Reading a minibinder's interface with a sigma factor

The target is an RNA polymerase sigma factor from Bacillota, possibly just one domain of it: MKDLEEFYNAHYKGLYAYCVTLTRNRADAEDLAAETMYRAIRHADKFRGDCKVGTWLCSIARNLFLTQEKKRRRPPPLPEPPEELFLNSDKEDVKEILLSMNALEEPYRGVFLLRTVGGAEYGEIAKIYQKSESWARVAYHRARLKIIEKMEESRHE

The starting binder is a 76-residue miniprotein: MPSLSERLAQYRAERQAIREEIARARRAARRDPDALDPYIKALWALYVLDMELYDLYYDPDVSDADREEIASILRQ

A model of the two together, with the target as the first chain:
């Protein structure tokens, strides 16, 4: 009981944030995060400790999402902030990073999110993708360049 | 168990800290491309926190006074 509550409190926010980037919909992200947590708890003995728990959770969520996404022809729309939220430079930058990450293709999106949101080390990312650590570094670098390019385009508009 | 008012005070403080980090990281990223990652992470933290506040704002069990406090936080 106490260990499960601590596990949930320690990891849910990071997992949910990752799920929002996958589903682009808050209700779907809540469902995906809940299913991910359920599967992680049921299969805790399969966690080998070769990556952070947060990274492992994100990999479960990604696999679940990809299985579900095969039924869709286009990505869901971006979550919209409430209309009464006041527009300021931080909100515009949040919108641009959301759009930039949504435009990123796999594997760059997954690697980027695991690194920046999930806090995964390159070695951990490599194990998840069954690739080398150098592959993970290159993939992350390319993802960063794509994000920078997209954000530069948006700022000049 | 903290009251919603106590949680909202924590949200307000956390949101302000995130906004300060965004400003700091934005300046650093203009001078050093390697500082972009903290900037993106801070922007994402703001998005997640604001989505949590949005969900609370529309929760029918939240009092009108707390709802007004949530709106105040979001306007910062």
């Amino acid at each position: 009981m106490k260990d499960l509550e601590e596990f949930y409190n320690a990891h849910y926010k990071g997992l949910y944030a990752y799920c929002v980037t996958l589903t682009r919909n808050r209700a779907d992200a809540e469902d995906l995060a809940a299913e991910t947590m359920y599967r992680a708890i049921r299969h805790a003995d399969k966690f080998r400790g070769d990556c952070k728990v947060g990274t492992w959770l994100c990999s479960i969520a990604r696999n679940l999402f990809l299985t579900q996404e095969k039924k869709r022809r286009r990505p869901p729309p971006l979550p919209e902030p409430p209309e009464e939220l006041f527009l300021n430079s931080d909100k515009e930058d949040v919108k641009e990073i959301l759009l930039s990450m949504n435009a990123l293709e796999e594997p760059y999106r997954g690697v980027f999110l695991l690194r920046t949101v999930g806090g995964a080390e390159y070695g951990e990312i490599a194990k998840i993708y069954q690739k080398s650590e150098s592959w993970a570094r290159v993939a992350y670098h390319r993802a960063r360049l794509k994000i920078i390019e997209k954000m530069e385009e948006s700022r000049h508009e | 168990m903290p009251s919603l008012s106590e949680r909202l005070a924590q949200y307000r403080a956390e949101r302000q800290a995130i906004r300060e980090e965004i400003a700091r990281a934005r300046r650093a990223a203009r001078r050093d491309p390697d500082a972009l990652d903290p900037y993106i992470k801070a922007l994402w933290a703001l998005y997640v926190l604001d989505m949590e506040l949005y969900d609370l704002y529309y929760d029918p069990d939240v009092s009108d006074a707390d709802r007004e406090e949530i709106a105040s936080i979001l306007r910062q």

The site on the target is mostly helical. It has nonpolar residues such as Val94, Ile97, Leu98 and Val117, and charged ones such as Arg26, Asp90, Lys91, Asp93 and Arg144. The binder faces it chiefly with its second helix. Every structure and binding outcome here comes from computation, not measurement.

Each candidate carries substitutions in the binder and is compared with the template, the best design so far.

Q: I'm worried that Tyr47→Val with Asp50→Glu might wreck binding. Should I be?

A: Yes, binding is predicted to worsen. Tyr47 rests against the target's Val94 and Leu98, while Asp50 only grazes its Lys91. The candidate cannot be placed reliably, so its contacts are unknown. Valine may be too short to replace the ring, and the template stays.

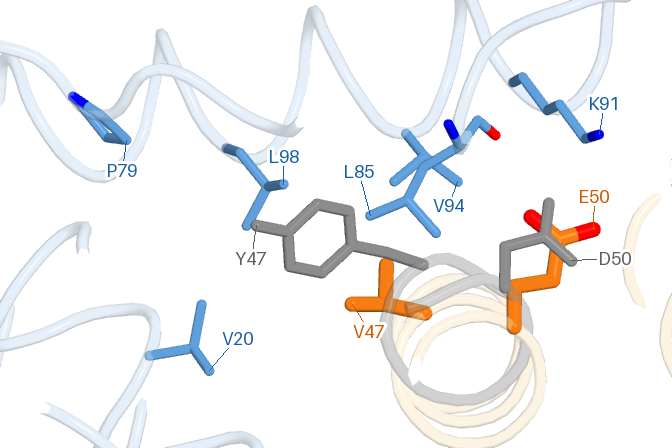
Tyr47→Val and Asp50→Glu near target Lys91, Val94 and Leu98, with old side chains gray, new ones orange and target residues blue. Only one of the repeated predictions is pictured each time, with dashes for its possible hydrogen bonds; the discussion ignores those that don't recur across predictions.

Q: Could you tell me whether Glu14→Arg with Asp55→Lys makes a weaker binder?

A: Not weaker, just about equivalent in the prediction. Glu14 only brushes the target's Lys13. Asp55 forms a salt bridge with the target's Arg26 but also sits near its like-charged Glu30, so reversing the charge might swap one attraction and repulsion for another. The candidate's placement is too uncertain to check this, and neither substitution is kept.

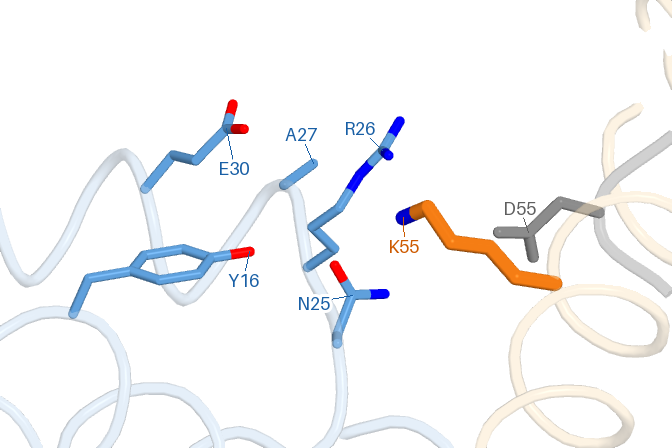
Asp55→Lys beside target Arg26 and Glu30.

Q: What is the expected affinity change for Asp37→Arg with Leu43→Ser?

A: A predicted decrease. Asp37 hydrogen-bonds to the target's Tyr140 and pairs with its Arg144, while Leu43 lies against its Asp93, Val94 and Ile97. No dependable model of the complex emerges, but arginine could repel Arg144, and serine offers little nonpolar surface. The template stands.

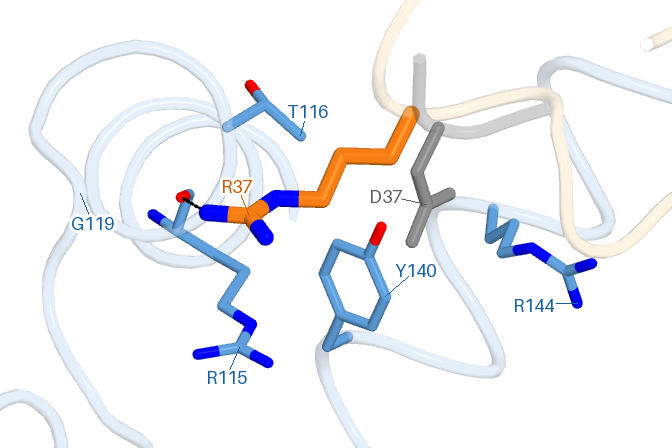
Asp37→Arg near target Tyr140 and Arg144.

Q: Is Ile40→Thr with Tyr54→Phe likely to strengthen binding?

A: No, it is predicted to weaken it. Ile40 nestles against the target's Ile97 and Phe112, and Tyr54 against its Arg26 and Pro82. The new contacts are uncertain. Threonine brings a hydroxyl to a greasy spot and phenylalanine removes one beside a charge; either could hurt, and both are dropped.

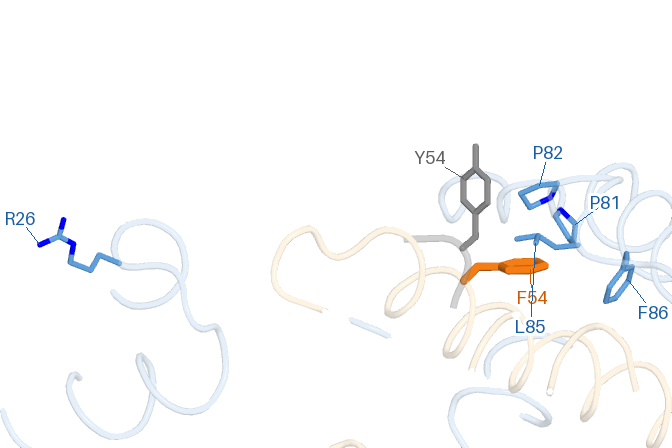
Tyr54→Phe near target Arg26 and Pro82.

Q: Does Met51→Leu with Tyr57→Phe enhance binding?

A: No, predicted binding is essentially unaltered. Leucine leans on the target's Arg26 as methionine does, suggesting that either nonpolar chain serves. Phe57 reaches the target's Leu85, where Tyr57 has no lasting contact, but this brings no evident gain. The template is unchanged.

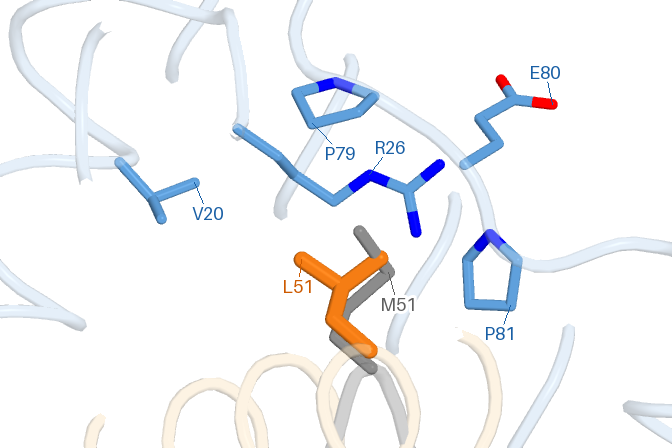
Met51→Leu beside target Val20 and Arg26.

Q: My supervisor asked me to check: is the version with Tyr54→Glu and Ile70→Val a better binder than the template?

A: Yes, it is predicted to be better. Where tyrosine lies against the target's Arg26 and Pro82, glutamate forms salt bridges with its Arg26 and Lys91. The binder's Met51 also gains contact with target Tyr16, and its Tyr57 with target Leu85. Position 70 has no stable contact before or after, so charge pairing is the likelier explanation, though it is not tested alone. This candidate becomes the template.

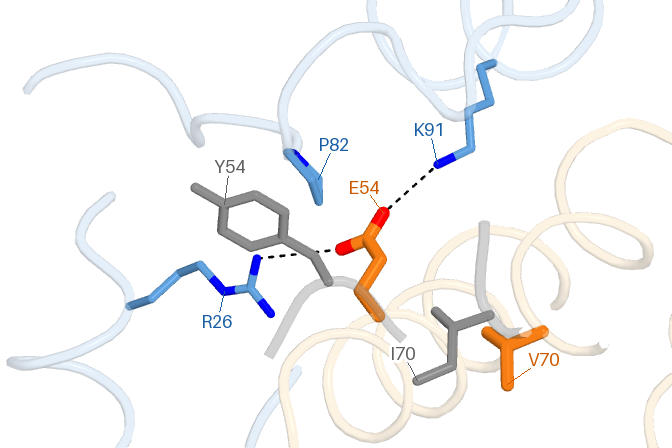
Tyr54→Glu and Ile70→Val, with target Arg26, Pro82 and Lys91.

Q: Should I worry that Leu46→Met with Met51→Gln might spoil binding?

A: Yes, binding is expected to suffer. In the template, Leu46 touches the target's Asp90, and Met51 its Tyr16 and Ala17. The candidate has no trustworthy placement. Since leucine appears tolerated at 51, glutamine's polar amide is a plausible cause, though Met46 may contribute. Neither is kept.

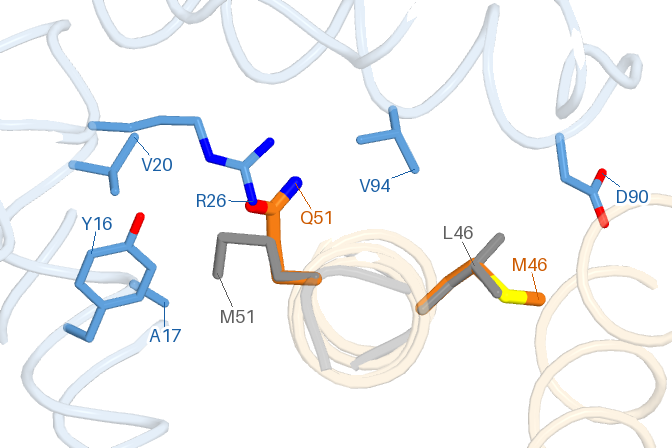
Met51→Gln and Leu46→Met laid onto the template's pose, near target Tyr16, Ala17 and Asp90.

Q: I was wondering, does Ile40→Phe with Tyr47→Phe make this a weaker binder?

A: Yes, a weaker one by prediction. Ile40 fits against the target's Ile97 and Phe112, and Tyr47 against its Val94 and Leu98. How the candidate sits is unclear. A ring at 40 may crowd its neighbours, or the hydroxyl at 47 may be missed. The template holds.

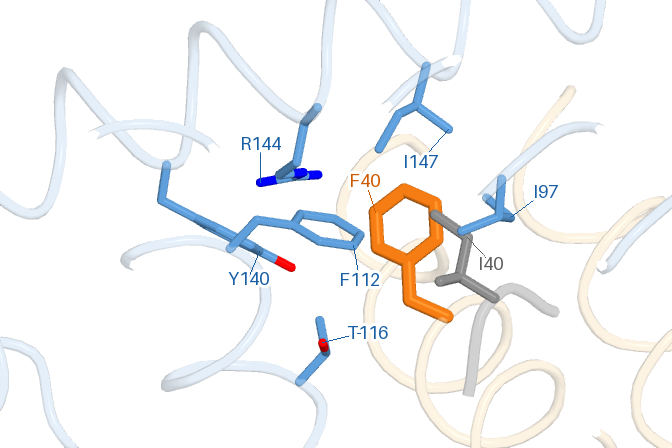
Ile40→Phe near target Ile97 and Phe112.

Q: What change in affinity is expected from Trp44→Leu with Asp55→Ser?

A: A large predicted increase. Tryptophan spans the target's Ala17, Thr21, Leu98, Met101 and Val117, whereas leucine settles against just Ile97 and Val117. Serine gives up the salt bridge to the target's Arg26 but still touches it.

Elsewhere, the binder's Asp37, Val48 and Glu52 gain packing against target Arg144, Val20 and Tyr16, respectively. Binder Met51 leaves target Tyr16, and binder Glu54 loses its bridge to target Arg26. Perhaps the smaller side chains let the helix seat better, though their shares cannot be separated. This is the new template.

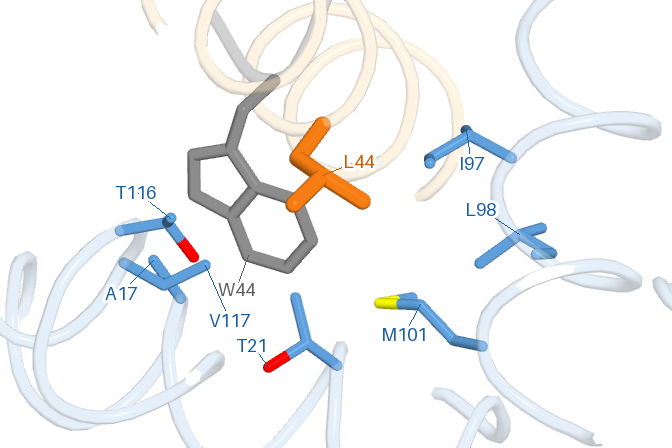
Trp44→Leu among target Thr21, Ile97, Leu98, Met101 and Val117.

Q: Is Asp37→Gly with Leu43→Ala likely to tighten binding?

A: No, the prediction is far weaker binding. Glycine loses aspartate's bonds to the target's Tyr140 and Arg144 and merely skims its Thr116. Alanine keeps target Val94 but no longer reaches Asp93 or Ile97. The binder's Asp34 picks up the bridge to Arg144 and its Tyr39 reaches Ile97, apparently without making up the loss. The template stays.

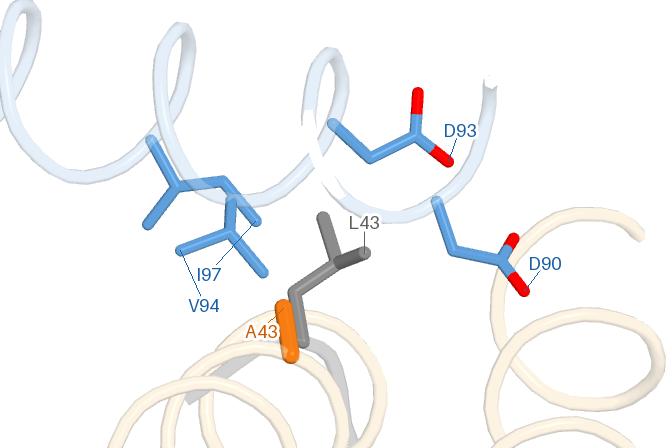
Leu43→Ala near target Asp93, Val94 and Ile97.

Q: Does the candidate with Asp37→Ile and Glu52→Trp enhance binding?

A: No, it greatly reduces predicted binding. Isoleucine touches the target's Phe112 and Arg144 but cannot make aspartate's polar bonds. Tryptophan spreads over the target's Tyr12, Lys13 and Tyr16, losing glutamate's hydrogen bond to Tyr16. Binder Asp34 again pairs with target Arg144, but binder Asp50 and Glu54 both lose their bridges to target Lys91, and binder Leu44 leaves target Val117. Added bulk seems a poor trade for these interactions, and both substitutions are discarded.

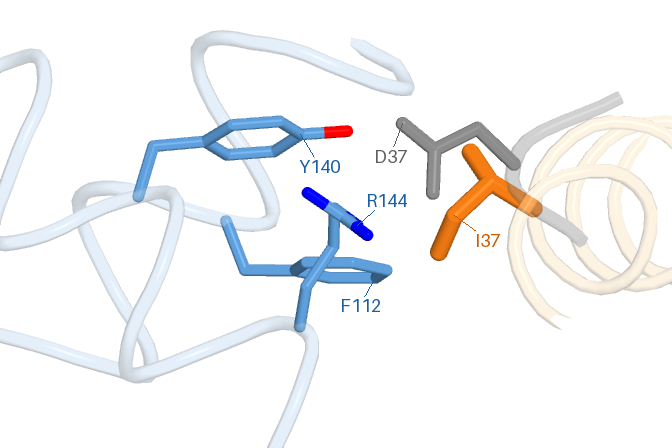
Asp37→Ile near target Phe112, Tyr140 and Arg144.

Q: I'd be grateful for your help: does Arg26→Glu with Tyr58→Ser give a better binder than the template?

A: No, it is modelled as a poorer one. The binder's own Arg26, on its first helix, bridges to the target's Asp90 and Asp93. Glutamate loses both bridges and puts a negative charge near Asp93. Serine also gives up Tyr58's contact with target Leu85. Both losses plausibly matter, and the template remains.

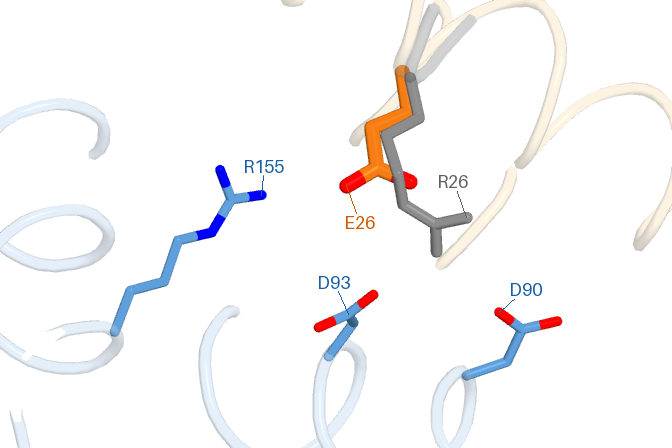
Binder Arg26→Glu beside target Asp90 and Asp93.

Q: I'm concerned that Tyr57→Trp with Ala71→Arg might ruin binding. Should I be?

A: No, the prediction leaves binding about the same. Tryptophan keeps tyrosine's contact with the target's Leu85 and adds Pro82. Arginine trades alanine's contact with target Phe86 for Leu85 and a salt bridge to Glu84. Binder Asp37 loses its packing against target Arg144, which may offset these gains, or this edge may simply contribute little. Neither substitution is adopted.

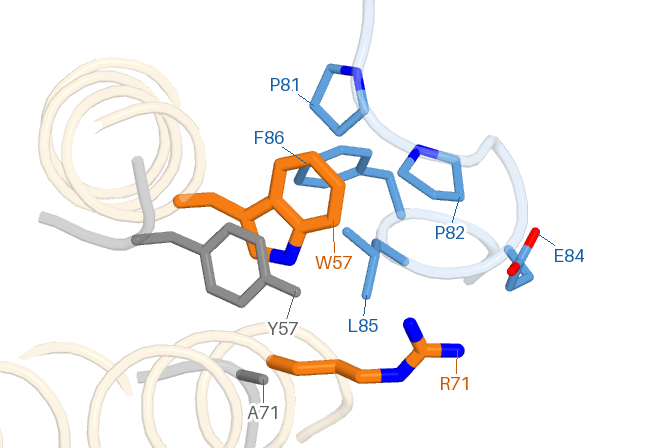
Tyr57→Trp and Ala71→Arg near target Pro82, Glu84, Leu85 and Phe86.

Q: Might you tell me whether Arg30→Val with Leu44→Gln weakens the binder?

A: Yes, it is predicted to be much weaker. Valine removes a like-charge encounter with the target's Arg155, which ought to be harmless, and makes no lasting contact. Glutamine keeps target Val117 and hydrogen-bonds to Thr21, but loses Ile97. One hydrogen bond probably cannot pay for burying an amide in such nonpolar surroundings. The template is retained.

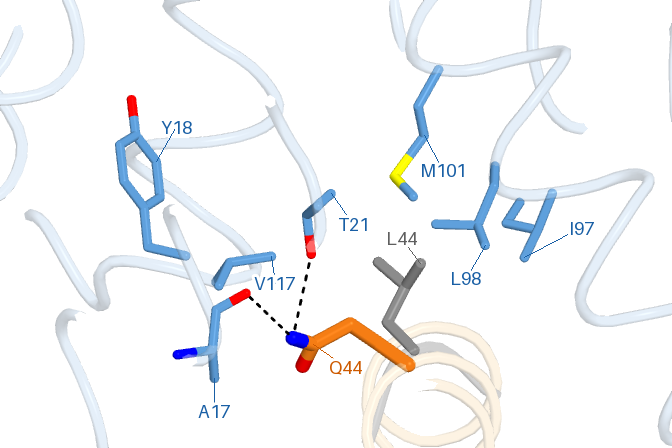
Leu44→Gln among target Thr21, Ile97 and Val117.

Q: How is affinity expected to change with Leu36→Val and Glu52→Gln?

A: It is predicted to increase. Valine touches the target's Ile148 as leucine does. Glutamine stays against the target's Tyr16, though without glutamate's hydrogen bond. Binder Val48 now reaches Tyr16 too, and binder Ser55 hydrogen-bonds to target Glu30. A subtle reseating may be responsible, but the contacts do not single out either substitution. Both enter the template.

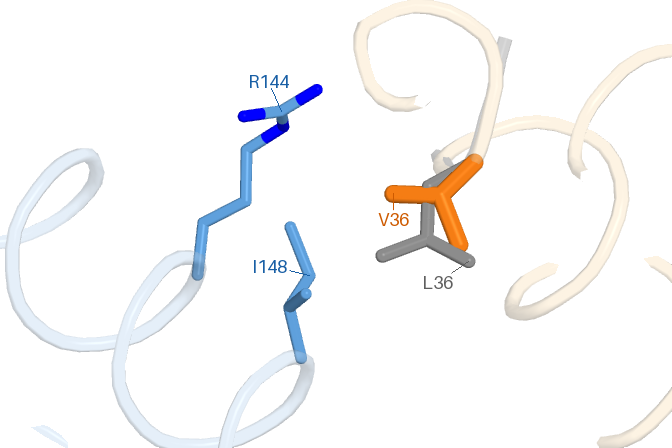
Leu36→Val near target Arg144 and Ile148.

Q: Is Lys41→Asn with Tyr47→Phe likely to strengthen binding?

A: No, it is predicted to weaken it greatly. Lysine lies along the target's Thr116, which asparagine hardly reaches. Phenylalanine keeps tyrosine's contacts with target Val20, Val94 and Leu98 and adds Thr21 and Arg24. However, binder Val48 leaves target Tyr16, and binder Asp50 loses its bridge to target Lys91. These shifts do not fully explain so large a drop, and the template stays.

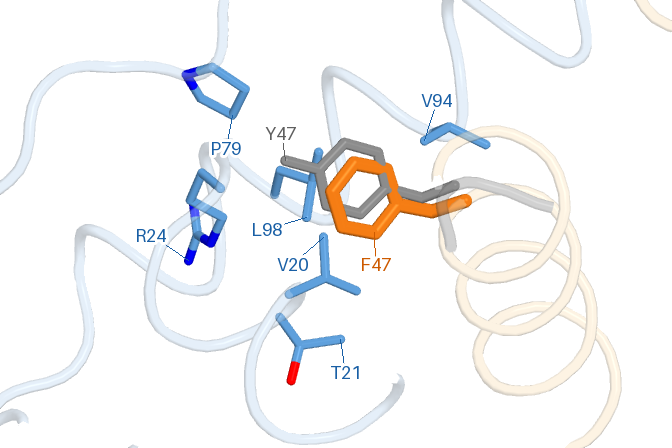
Tyr47→Phe among target Val20, Thr21, Arg24, Val94 and Leu98.

The best design overall carries Leu36→Val, Trp44→Leu, Glu52→Gln, Tyr54→Glu, Asp55→Ser and Ile70→Val. It is predicted to bind far better than the starting binder, and its interface is modelled with confidence.

Its sequence is: MPSLSERLAQYRAERQAIREEIARARRAARRDPDAVDPYIKALLALYVLDMQLESLYYDPDVSDADREEVASILRQ

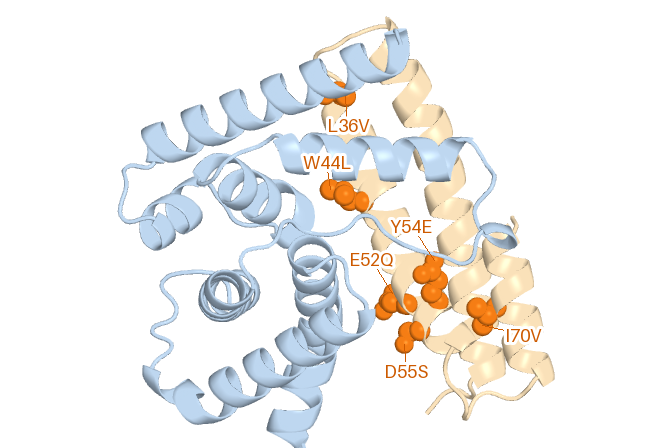
The final complex, with the target pale blue, the binder pale orange and side chains that differ from the start as orange spheres.

What does this target want from a binder? With the caution that every substitution was tried alongside another, the predictions favor a nonpolar face on the second helix. Binder Ile40, Leu43 and Leu44 cover target Ile97 and its neighbours, Tyr47 meets target Val20, Val94 and Leu98, and Val48 and Met51 lie over target Val20. Medium aliphatic side chains suit 40, 43 and 44, while 47 does best as tyrosine.

Around that face, the predictions favor matched polar partners: binder Asp37 for target Tyr140 and Arg144, binder Arg19 and Arg26 for the acidic patch at target Asp90 and Asp93, and binder Asp50 for target Lys91. The binder does best with Val36, Gln52, Glu54 and a small Ser55, although Glu54 ends up against target Phe86 without its earlier salt bridges.

The predictions argue against replacing binder Asp37, reversing the charge of binder Arg26, shortening Leu43 or Lys41, or putting polar side chains at 40, 44 or 51. Extra bulk at 40, 44 or 52 is also disfavored, since touching more of the target does not by itself bring stronger predicted binding.